The target is a metallopeptidase, possibly a single domain of it.

Target sequence: MRSEKAPDVQVMLDDVLARTSLRHVISPRIICMRSFGARANAYARIWSLPAIWREALEINPFYVIEVLTENYDPLPEERKKKVLIHELLHIPKRFSGGLVPHVCAGKKIDARAVEKIYREYLEGL

Starting minibinder: QKLTPAEIERKKRILRRLYQKQKAELQAKLRAAAGSSGAERAEIREQMRALKMMFELLMEMFDEQ

The two are predicted to dock like this:
């Protein structure tokens, strides 16, 4: 399995961030990647640096959003954007370098949460 | 905001040590999971792949300084 930078995904991600309320996400700190030959049932994954790496190297947090090319690429653009929104919802409001689980403090990362952000995107907010 | 060459080399040395340590920890975890479900082992392998990807990205970032 091999990975590379995904400029097409990066452009779509930046567009989503510009038109939604995900204002805590620092766009240059999100690196979009694609992988080939993945056998997982996911469309995308989000990765963060281990906290010890970030602290020891004295670097700012960044995240990697990886699309699994064979699963992601056939999707219609609406679904691609929803996949990216789902991964972005894992980024904490403090942009701290950790990840929010699917259920945290009474909040869920689910289809309803994704749909709310997608409606913002359509409205150009 | 540019790092000096000495600062870059120090960060690269630290990064190599962190990567090798965490890679070894994941390899040990994979060996300990030998009797576990294929899904558990597959997730550990995905974490190792992601760790390598992040290592390579950071090395590139330091080389571009």
């Amino acid at each position: 399995m091999r990975s590379e930078k995904a400029p097409d995904v990066q452009v779509m991600l930046d567009d989503v961030l510009a038109r939604t309320s995900l204002r805590h996400v620092i766009s240059p700190r999100i690196i979009c990647m694609r992988s080939f030959g993945a056998r997982a049932n996911a469309y995308a994954r989000i990765w963060s640096l281990p906290a010890i790496w970030r602290e020891a190297l004295e670097i700012n947090p960044f995240y990697v959003i990886e699309v699994l090319t064979e699963n992601y690429d056939p999707l219609p653009e609406e679904r691609k954007k929803k996949v990216l929104i789902h991964e972005l919802l894992h980024i904490p409001k403090r942009f701290s370098g950790g990840l929010v689980p699917h259920v945290c403090a009474g909040k869920k990362i689910d289809a309803r949460a994704v749909e709310k952000i997608y409606r913002e995107y359509l409205e150009g907010l | 905001q540019k790092l000096t060459p000495a600062e870059i080399e120090r960060k690269k040395r630290i990064l190599r040590r962190l990567y090798q340590k965490q890679k070894a920890e994941l390899q040990a975890k994979l060996r300990a999971a030998a009797g576990s479900s294929g899904a558990e082992r597959a997730e550990i392998r995905e974490q190792m792949r992601a760790l390598k990807m992040m290592f390579e990205l950071l090395m590139e970032m330091f080389d571009e300084q």

The structures and binding outcomes described here were all predicted by computation, not measured.

The first variant changed binder Lys11 to Ile and Leu18 to Tyr. Both sat on helix 1, where Lys11 hydrogen-bonded to the backbone of target Leu57 and Leu18 lay against target Trp53. The pair was expected to hurt badly, so the starting design remained the reference. No reliable pose emerged, though an Ile side chain could not have supplied that hydrogen bond.

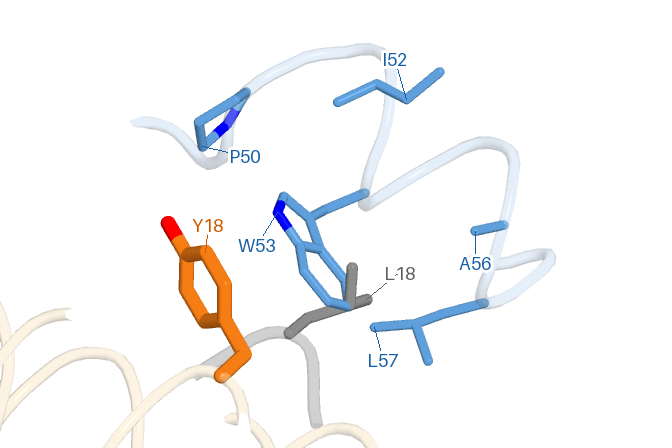
Leu18 to Tyr near target Trp53, Ala56 and Leu57, with the old side chain gray, the new one orange and target residues blue. Each close-up shows one of several predicted models, with close polar atoms joined by dashes; only those that persist from model to model count as bonds in the text.

Next came Leu15 to Ile, Tyr19 to Met and, on helix 2, Leu57 to Ala. Leu15 had touched target Trp53 and Leu57, Tyr19 target Trp53, and binder Leu57 target Ile31 and Met33. This variant was also expected to hurt heavily. Met19 kept its contact, but Ile15 lost the tryptophan and Ala57 only grazed target Ile31 and Val64. Thinner hydrophobic packing on both helices was a plausible cause.

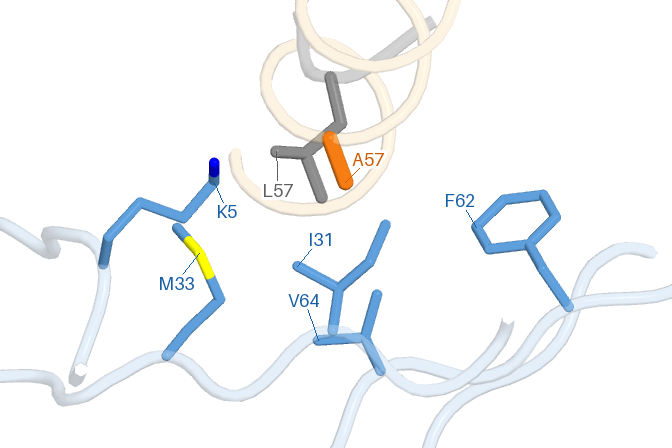
Binder Leu57 to Ala near target Ile31, Met33 and Val64.

On helix 2, Glu46 to Asn was combined with Met54 to Phe. Glu46 had formed a salt bridge with target Arg45, and Met54 had rested on target Ser48 and Leu49. These substitutions were expected to help, and the variant became the reference. Asn46 traded the salt bridge for contact with target Trp47, while Phe54 reached target Trp47, Ser48, Leu49, Pro50, Trp53, Phe62 and Val64. The ring probably filled this largely hydrophobic patch better, although its effect was not isolated.

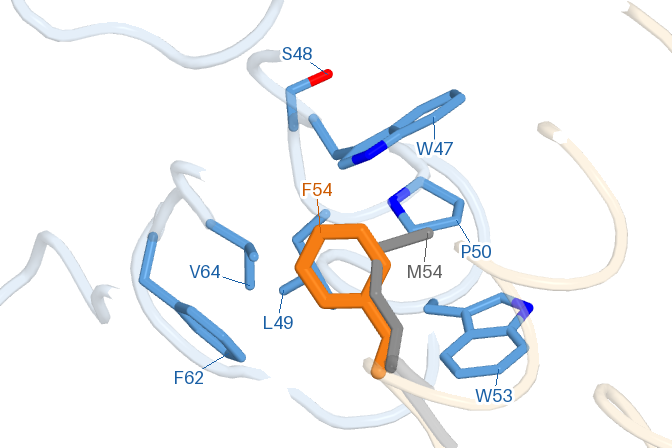
Met54 to Phe among target Trp47, Leu49, Pro50, Trp53 and Phe62.

Met53 to Gln and Phe54 to Met then altered that patch and the neighboring contact of Met53 with target Ser3, Met33 and Val64. The variant was expected to hurt considerably. Gln53 touched only target Trp47, Met54 shrank back to target Trp47, Leu49 and Pro50, and binder Arg49 lost its salt bridge with target Glu66. A polar amide may have suited the Met33 and Val64 surface poorly.

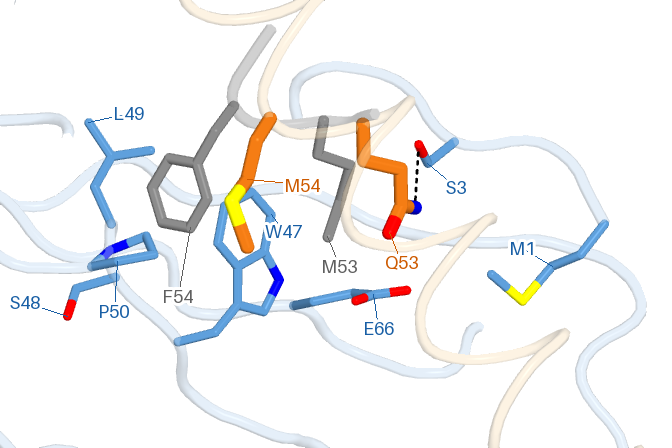
Phe54 to Met and Met53 to Gln near target Ser3, Trp47, Leu49 and Pro50.

Phe54 to Met was tried again, now with Met61 to Tyr, at a position that had only brushed target Phe62. Binding was expected to stay about the same, and the reference was kept. Met54 again covered less surface, and Tyr61 found no lasting partner. This suggested that Gln53 had caused much of the previous loss, unless Tyr61 was compensating here.

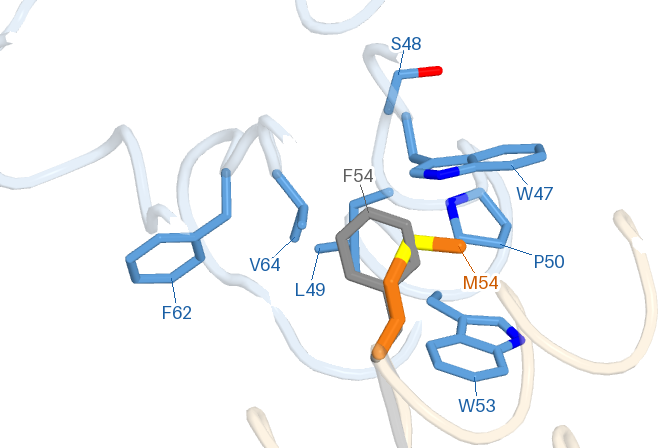
Phe54 to Met beside target Trp47, Leu49, Pro50 and Trp53.

Gln22 to His, Leu51 to Ile and Phe55 to His changed residues that all touched target Trp53, with Gln22 also hydrogen-bonding to it. Together they were expected to help, giving a new reference. His22 kept the hydrogen bond and lay against target Pro50, while Ile51 and His55 stayed on the tryptophan. Binder Leu18 gained target Ala56 and Leu57, and binder Phe62 reached target Leu57, so the benefit may have come from better seating overall.

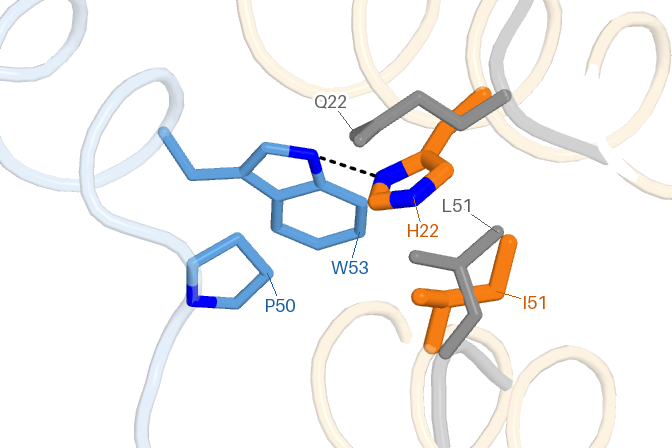
Gln22 to His and Leu51 to Ile beside target Pro50 and Trp53.

The following variant carried Ala50 to Leu, His55 to Trp and Leu58 to Trp. Ala50 had faced target Trp47, His55 target Trp53, and Leu58 target Trp53, Ile59 and Phe62. The added bulk was expected to hurt severely. Leu50 kept its partner, but Trp55 hardly reached target Trp53, and Trp58 exchanged it for target Leu49. Larger side chains probably disturbed an already close fit.

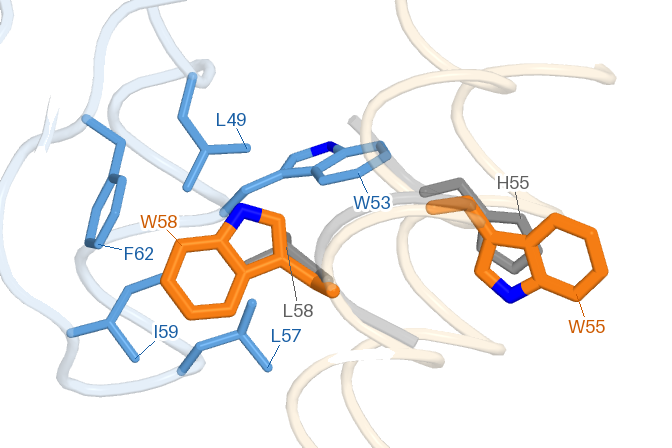
Leu58 to Trp and His55 to Trp near target Leu49, Trp53, Ile59 and Phe62.

Ala50 to Val and Ile51 to Phe enlarged residues lying on target Trp47 and Trp53, respectively. They were expected to hurt. Both kept those partners, and Phe51 added target Pro50, but binder His22 lost that proline and its hydrogen bond to target Trp53. The new ring may have crowded the histidine out.

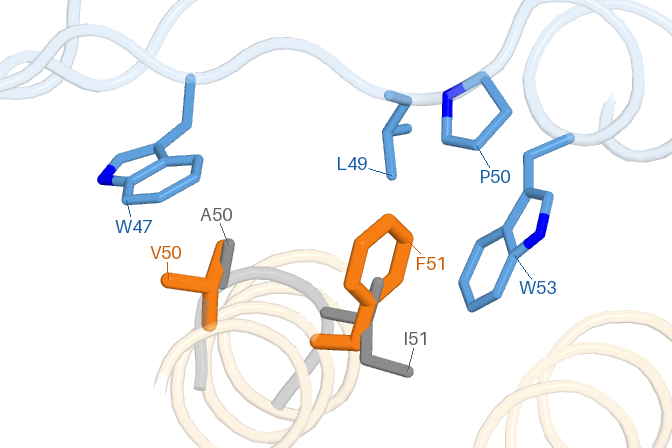
Ile51 to Phe and Ala50 to Val near target Trp47, Pro50 and Trp53.

Another variant combined Leu18 to Glu, His22 to Gln and His55 to Ala. All three had contacted target Trp53, with Leu18 also covering target Ala56 and Leu57, and His22 target Pro50. It was expected to hurt a great deal. The tryptophan contacts survived, including the hydrogen bond, but the others disappeared. Since Gln22 had served in earlier references, suspicion fell more on the carboxylate placed against a nonpolar surface, or on the small Ala55.

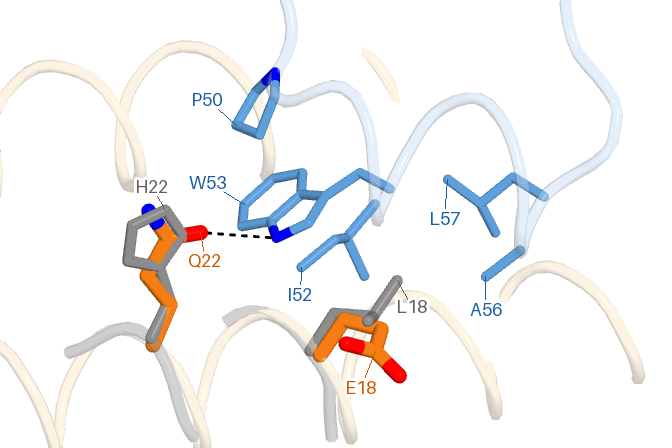
Leu18 to Glu and His22 to Gln near target Pro50, Trp53, Ala56 and Leu57.

Lys11 to Tyr, Leu15 to Asp and binder Phe62 to Tyr all involved target Leu57. Lys11 had bonded to its backbone, and the other two had packed against it, Leu15 also meeting target Trp53. Binding was expected to be hurt sharply, and the complex could not be modelled with confidence. Burying the charge of Asp15 between hydrophobic residues was one likely cost.

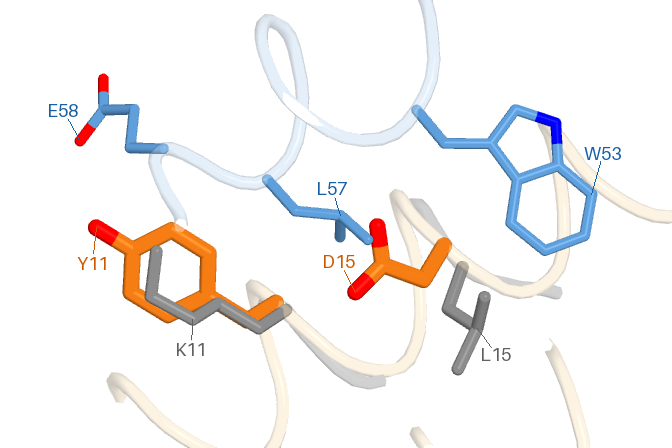
Leu15 to Asp and Lys11 to Tyr, laid onto the reference pose near target Trp53, Leu57 and Glu58.

Lys11 to Ile, Ile14 to Leu and Leu18 to Val reworked the stretch of helix 1 facing target Trp53, Ala56 and Leu57. These too were expected to hurt greatly. Leu14 retained target Ala56 and Leu57, but Ile11 lost the backbone hydrogen bond and Val18 reached only target Trp53. Even among hydrophobic residues, length and shape appeared to matter.

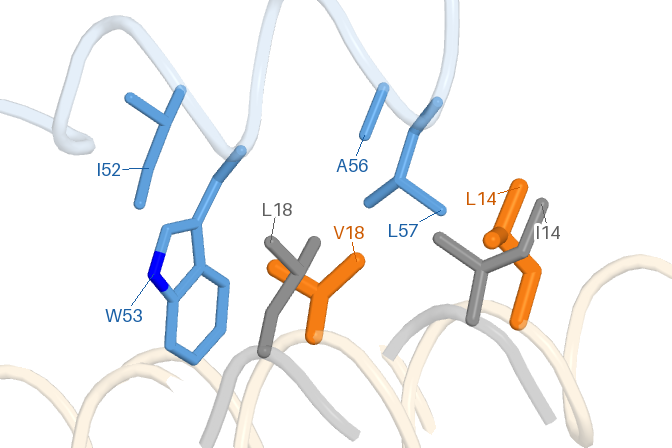
Leu18 to Val and Ile14 to Leu near target Trp53, Ala56 and Leu57.

Lys11 to Glu and His22 to Phe replaced the residues hydrogen-bonded to the backbone of target Leu57 and to target Trp53. The combination was expected to hurt badly and gave no dependable pose. Phe cannot make the histidine's hydrogen bond, and Glu11 may have been repelled by nearby target Glu58.

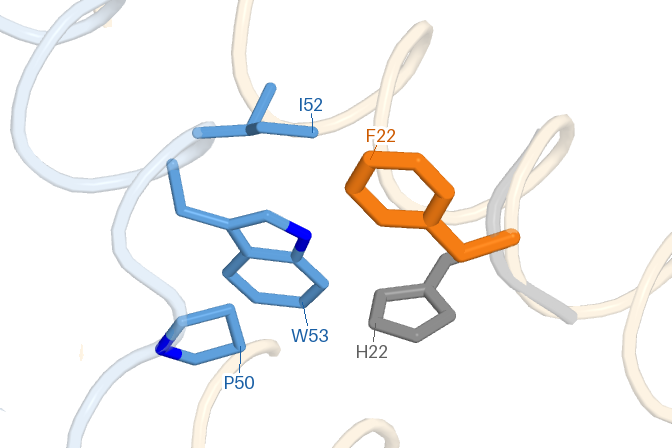
His22 to Phe, laid onto the reference pose near target Pro50, Ile52 and Trp53.

Back on helix 2, Arg49 to Lys accompanied Phe54 to Glu. Arg49 had touched target Met1 and paired with target Glu66, despite the like charge of target Arg45 nearby, and Phe54 had filled the hydrophobic patch. This was expected to hurt heavily, and the binder's placement became uncertain. Lys preserved the positive charge, so a carboxylate in the patch seemed the likelier problem.

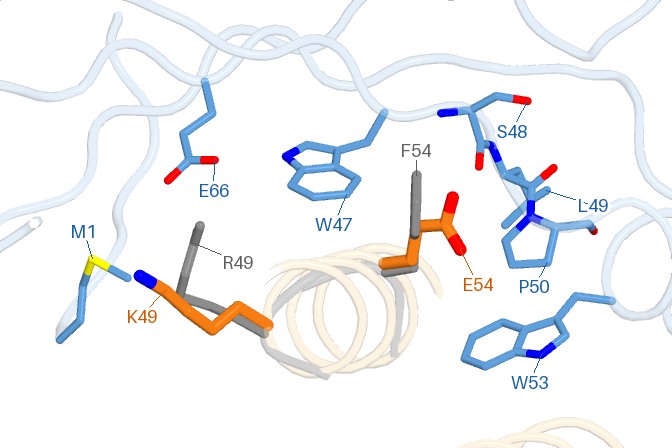
Phe54 to Glu and Arg49 to Lys, laid onto the reference pose near target Trp47, Leu49, Trp53 and Glu66.

Asn46 to Ile and Arg49 to Ile replaced polar residues that had met target Trp47 and target Met1 and Glu66, respectively. The pair was expected to hurt substantially. Ile46 stayed on the tryptophan, but Ile49 merely skimmed target Met1 and Ser3. Losing the salt bridge probably outweighed any relief from repulsion by target Arg45.

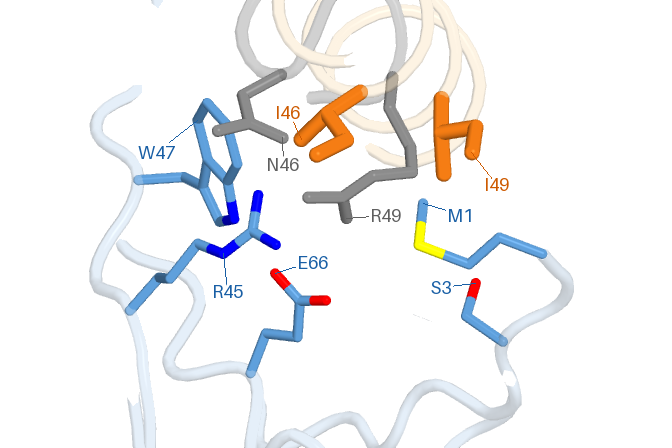
Arg49 to Ile and Asn46 to Ile near target Met1, Arg45, Trp47 and Glu66.

Leu15 to Ile was then paired with Arg49 to Trp, altering the packing on target Trp53 and Leu57 and the bridge to target Glu66. The variant was expected to hurt, though less drastically. Trp49 spread over target Met1, Ser3, Trp47 and Glu66, while Ile15 again lost target Trp53. The ring's broad contact may have partly made up for the missing charge.

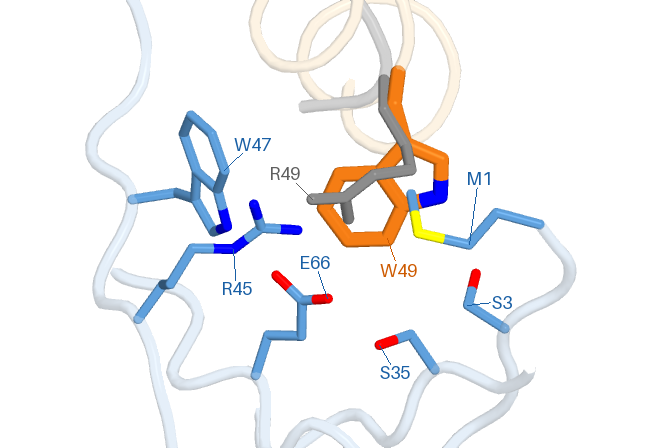
Arg49 to Trp near target Met1, Ser3, Trp47 and Glu66.

Arg49 to Trp appeared again with Tyr19 to Arg and Ile51 to Leu, both at positions resting on target Trp53. This set was likewise expected to hurt. Trp49 made the same contacts and Leu51 held the tryptophan, but Arg19 scarcely touched it and binder His22 lost its hydrogen bond. Weaker enclosure of target Trp53 may have added to the cost of the lost salt bridge.

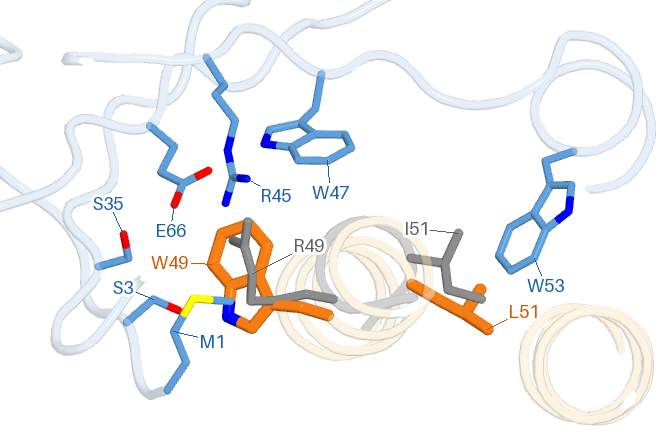
Arg49 to Trp and Ile51 to Leu near target Met1, Trp47, Trp53 and Glu66.

Leu18 to Arg, Arg49 to Asn and Ala50 to Glu came next. Leu18 had covered target Trp53, Ala56 and Leu57, Arg49 had bridged to target Glu66, and Ala50 had lain on target Trp47. The changes were expected to hurt severely. Arg18 shifted to target Ile52 and Trp53, Asn49 retained only target Met1, and Glu50 stayed against target Trp47. Charges on nonpolar surfaces and the broken salt bridge could each have contributed.

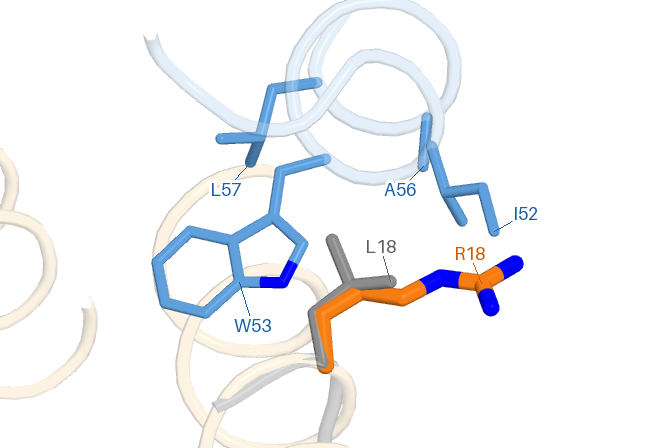
Leu18 to Arg near target Ile52, Trp53, Ala56 and Leu57.

Lys29 to Glu and Glu40 to Val, at binder positions with no persistent target contact, were combined with Met61 to Tyr, where Met61 had rested on target Phe62. The variant was expected to help and became the reference. Tyr61 kept that contact and added a hydrogen bond to target Arg29, a plausible source of the gain, although it had made neither contact when tried with Met54. Glu29 and Val40 stayed off the target, so the contacts did not explain any part they played.

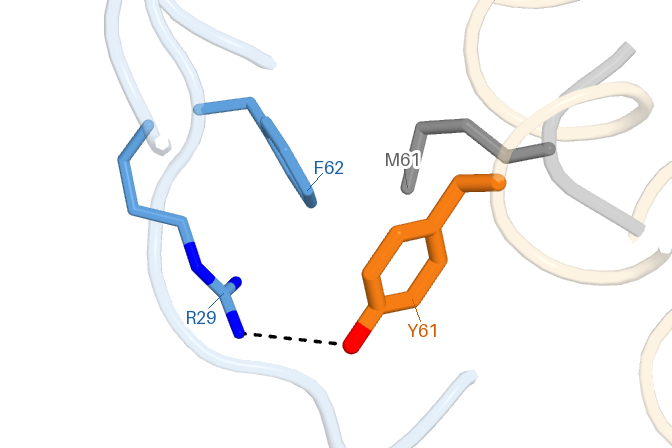
Met61 to Tyr beside target Arg29 and Phe62.

That variant was the best overall, with a confidently modelled interface and far better predicted binding than the start. It carried Gln22 to His, Lys29 to Glu, Glu40 to Val, Glu46 to Asn, Leu51 to Ile, Met54 to Phe, Phe55 to His and Met61 to Tyr.

Final sequence: QKLTPAEIERKKRILRRLYQKHKAELQAELRAAAGSSGAVRAEIRNQMRAIKMFHELLMEYFDEQ

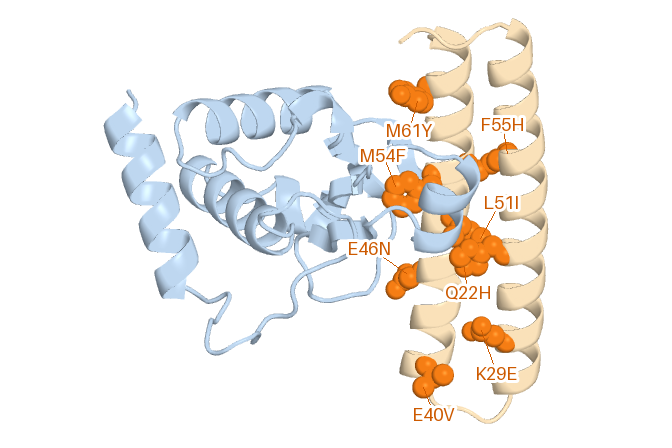
The final complex, with the target pale blue, the binder pale orange and side chains that differ from the start as orange spheres.

Because substitutions always came in groups, single-position preferences remained inferences. The predictions favored enclosing target Trp53 and its helix with well-fitted nonpolar side chains: binder Ile14, Leu15, Leu18, Tyr19 and Ile51. Along helix 2, they favored a small Ala50 against target Trp47, Phe54 in the central hydrophobic patch (with Met tolerated in one setting), and Met53, Leu57 and Leu58 on the adjoining nonpolar surface.

Around that core, the favored polar contacts were binder Lys11 to the backbone of target Leu57, His22 to target Trp53, Arg49 to target Glu66 and Tyr61 to target Arg29. The salt bridge to target Arg45 appeared dispensable. The predictions argued against replacing binder Lys11 or Arg49, placing charges at binder positions 15, 18 or 54, shortening 18 or 57, and adding bulk at 50, 51 or 58.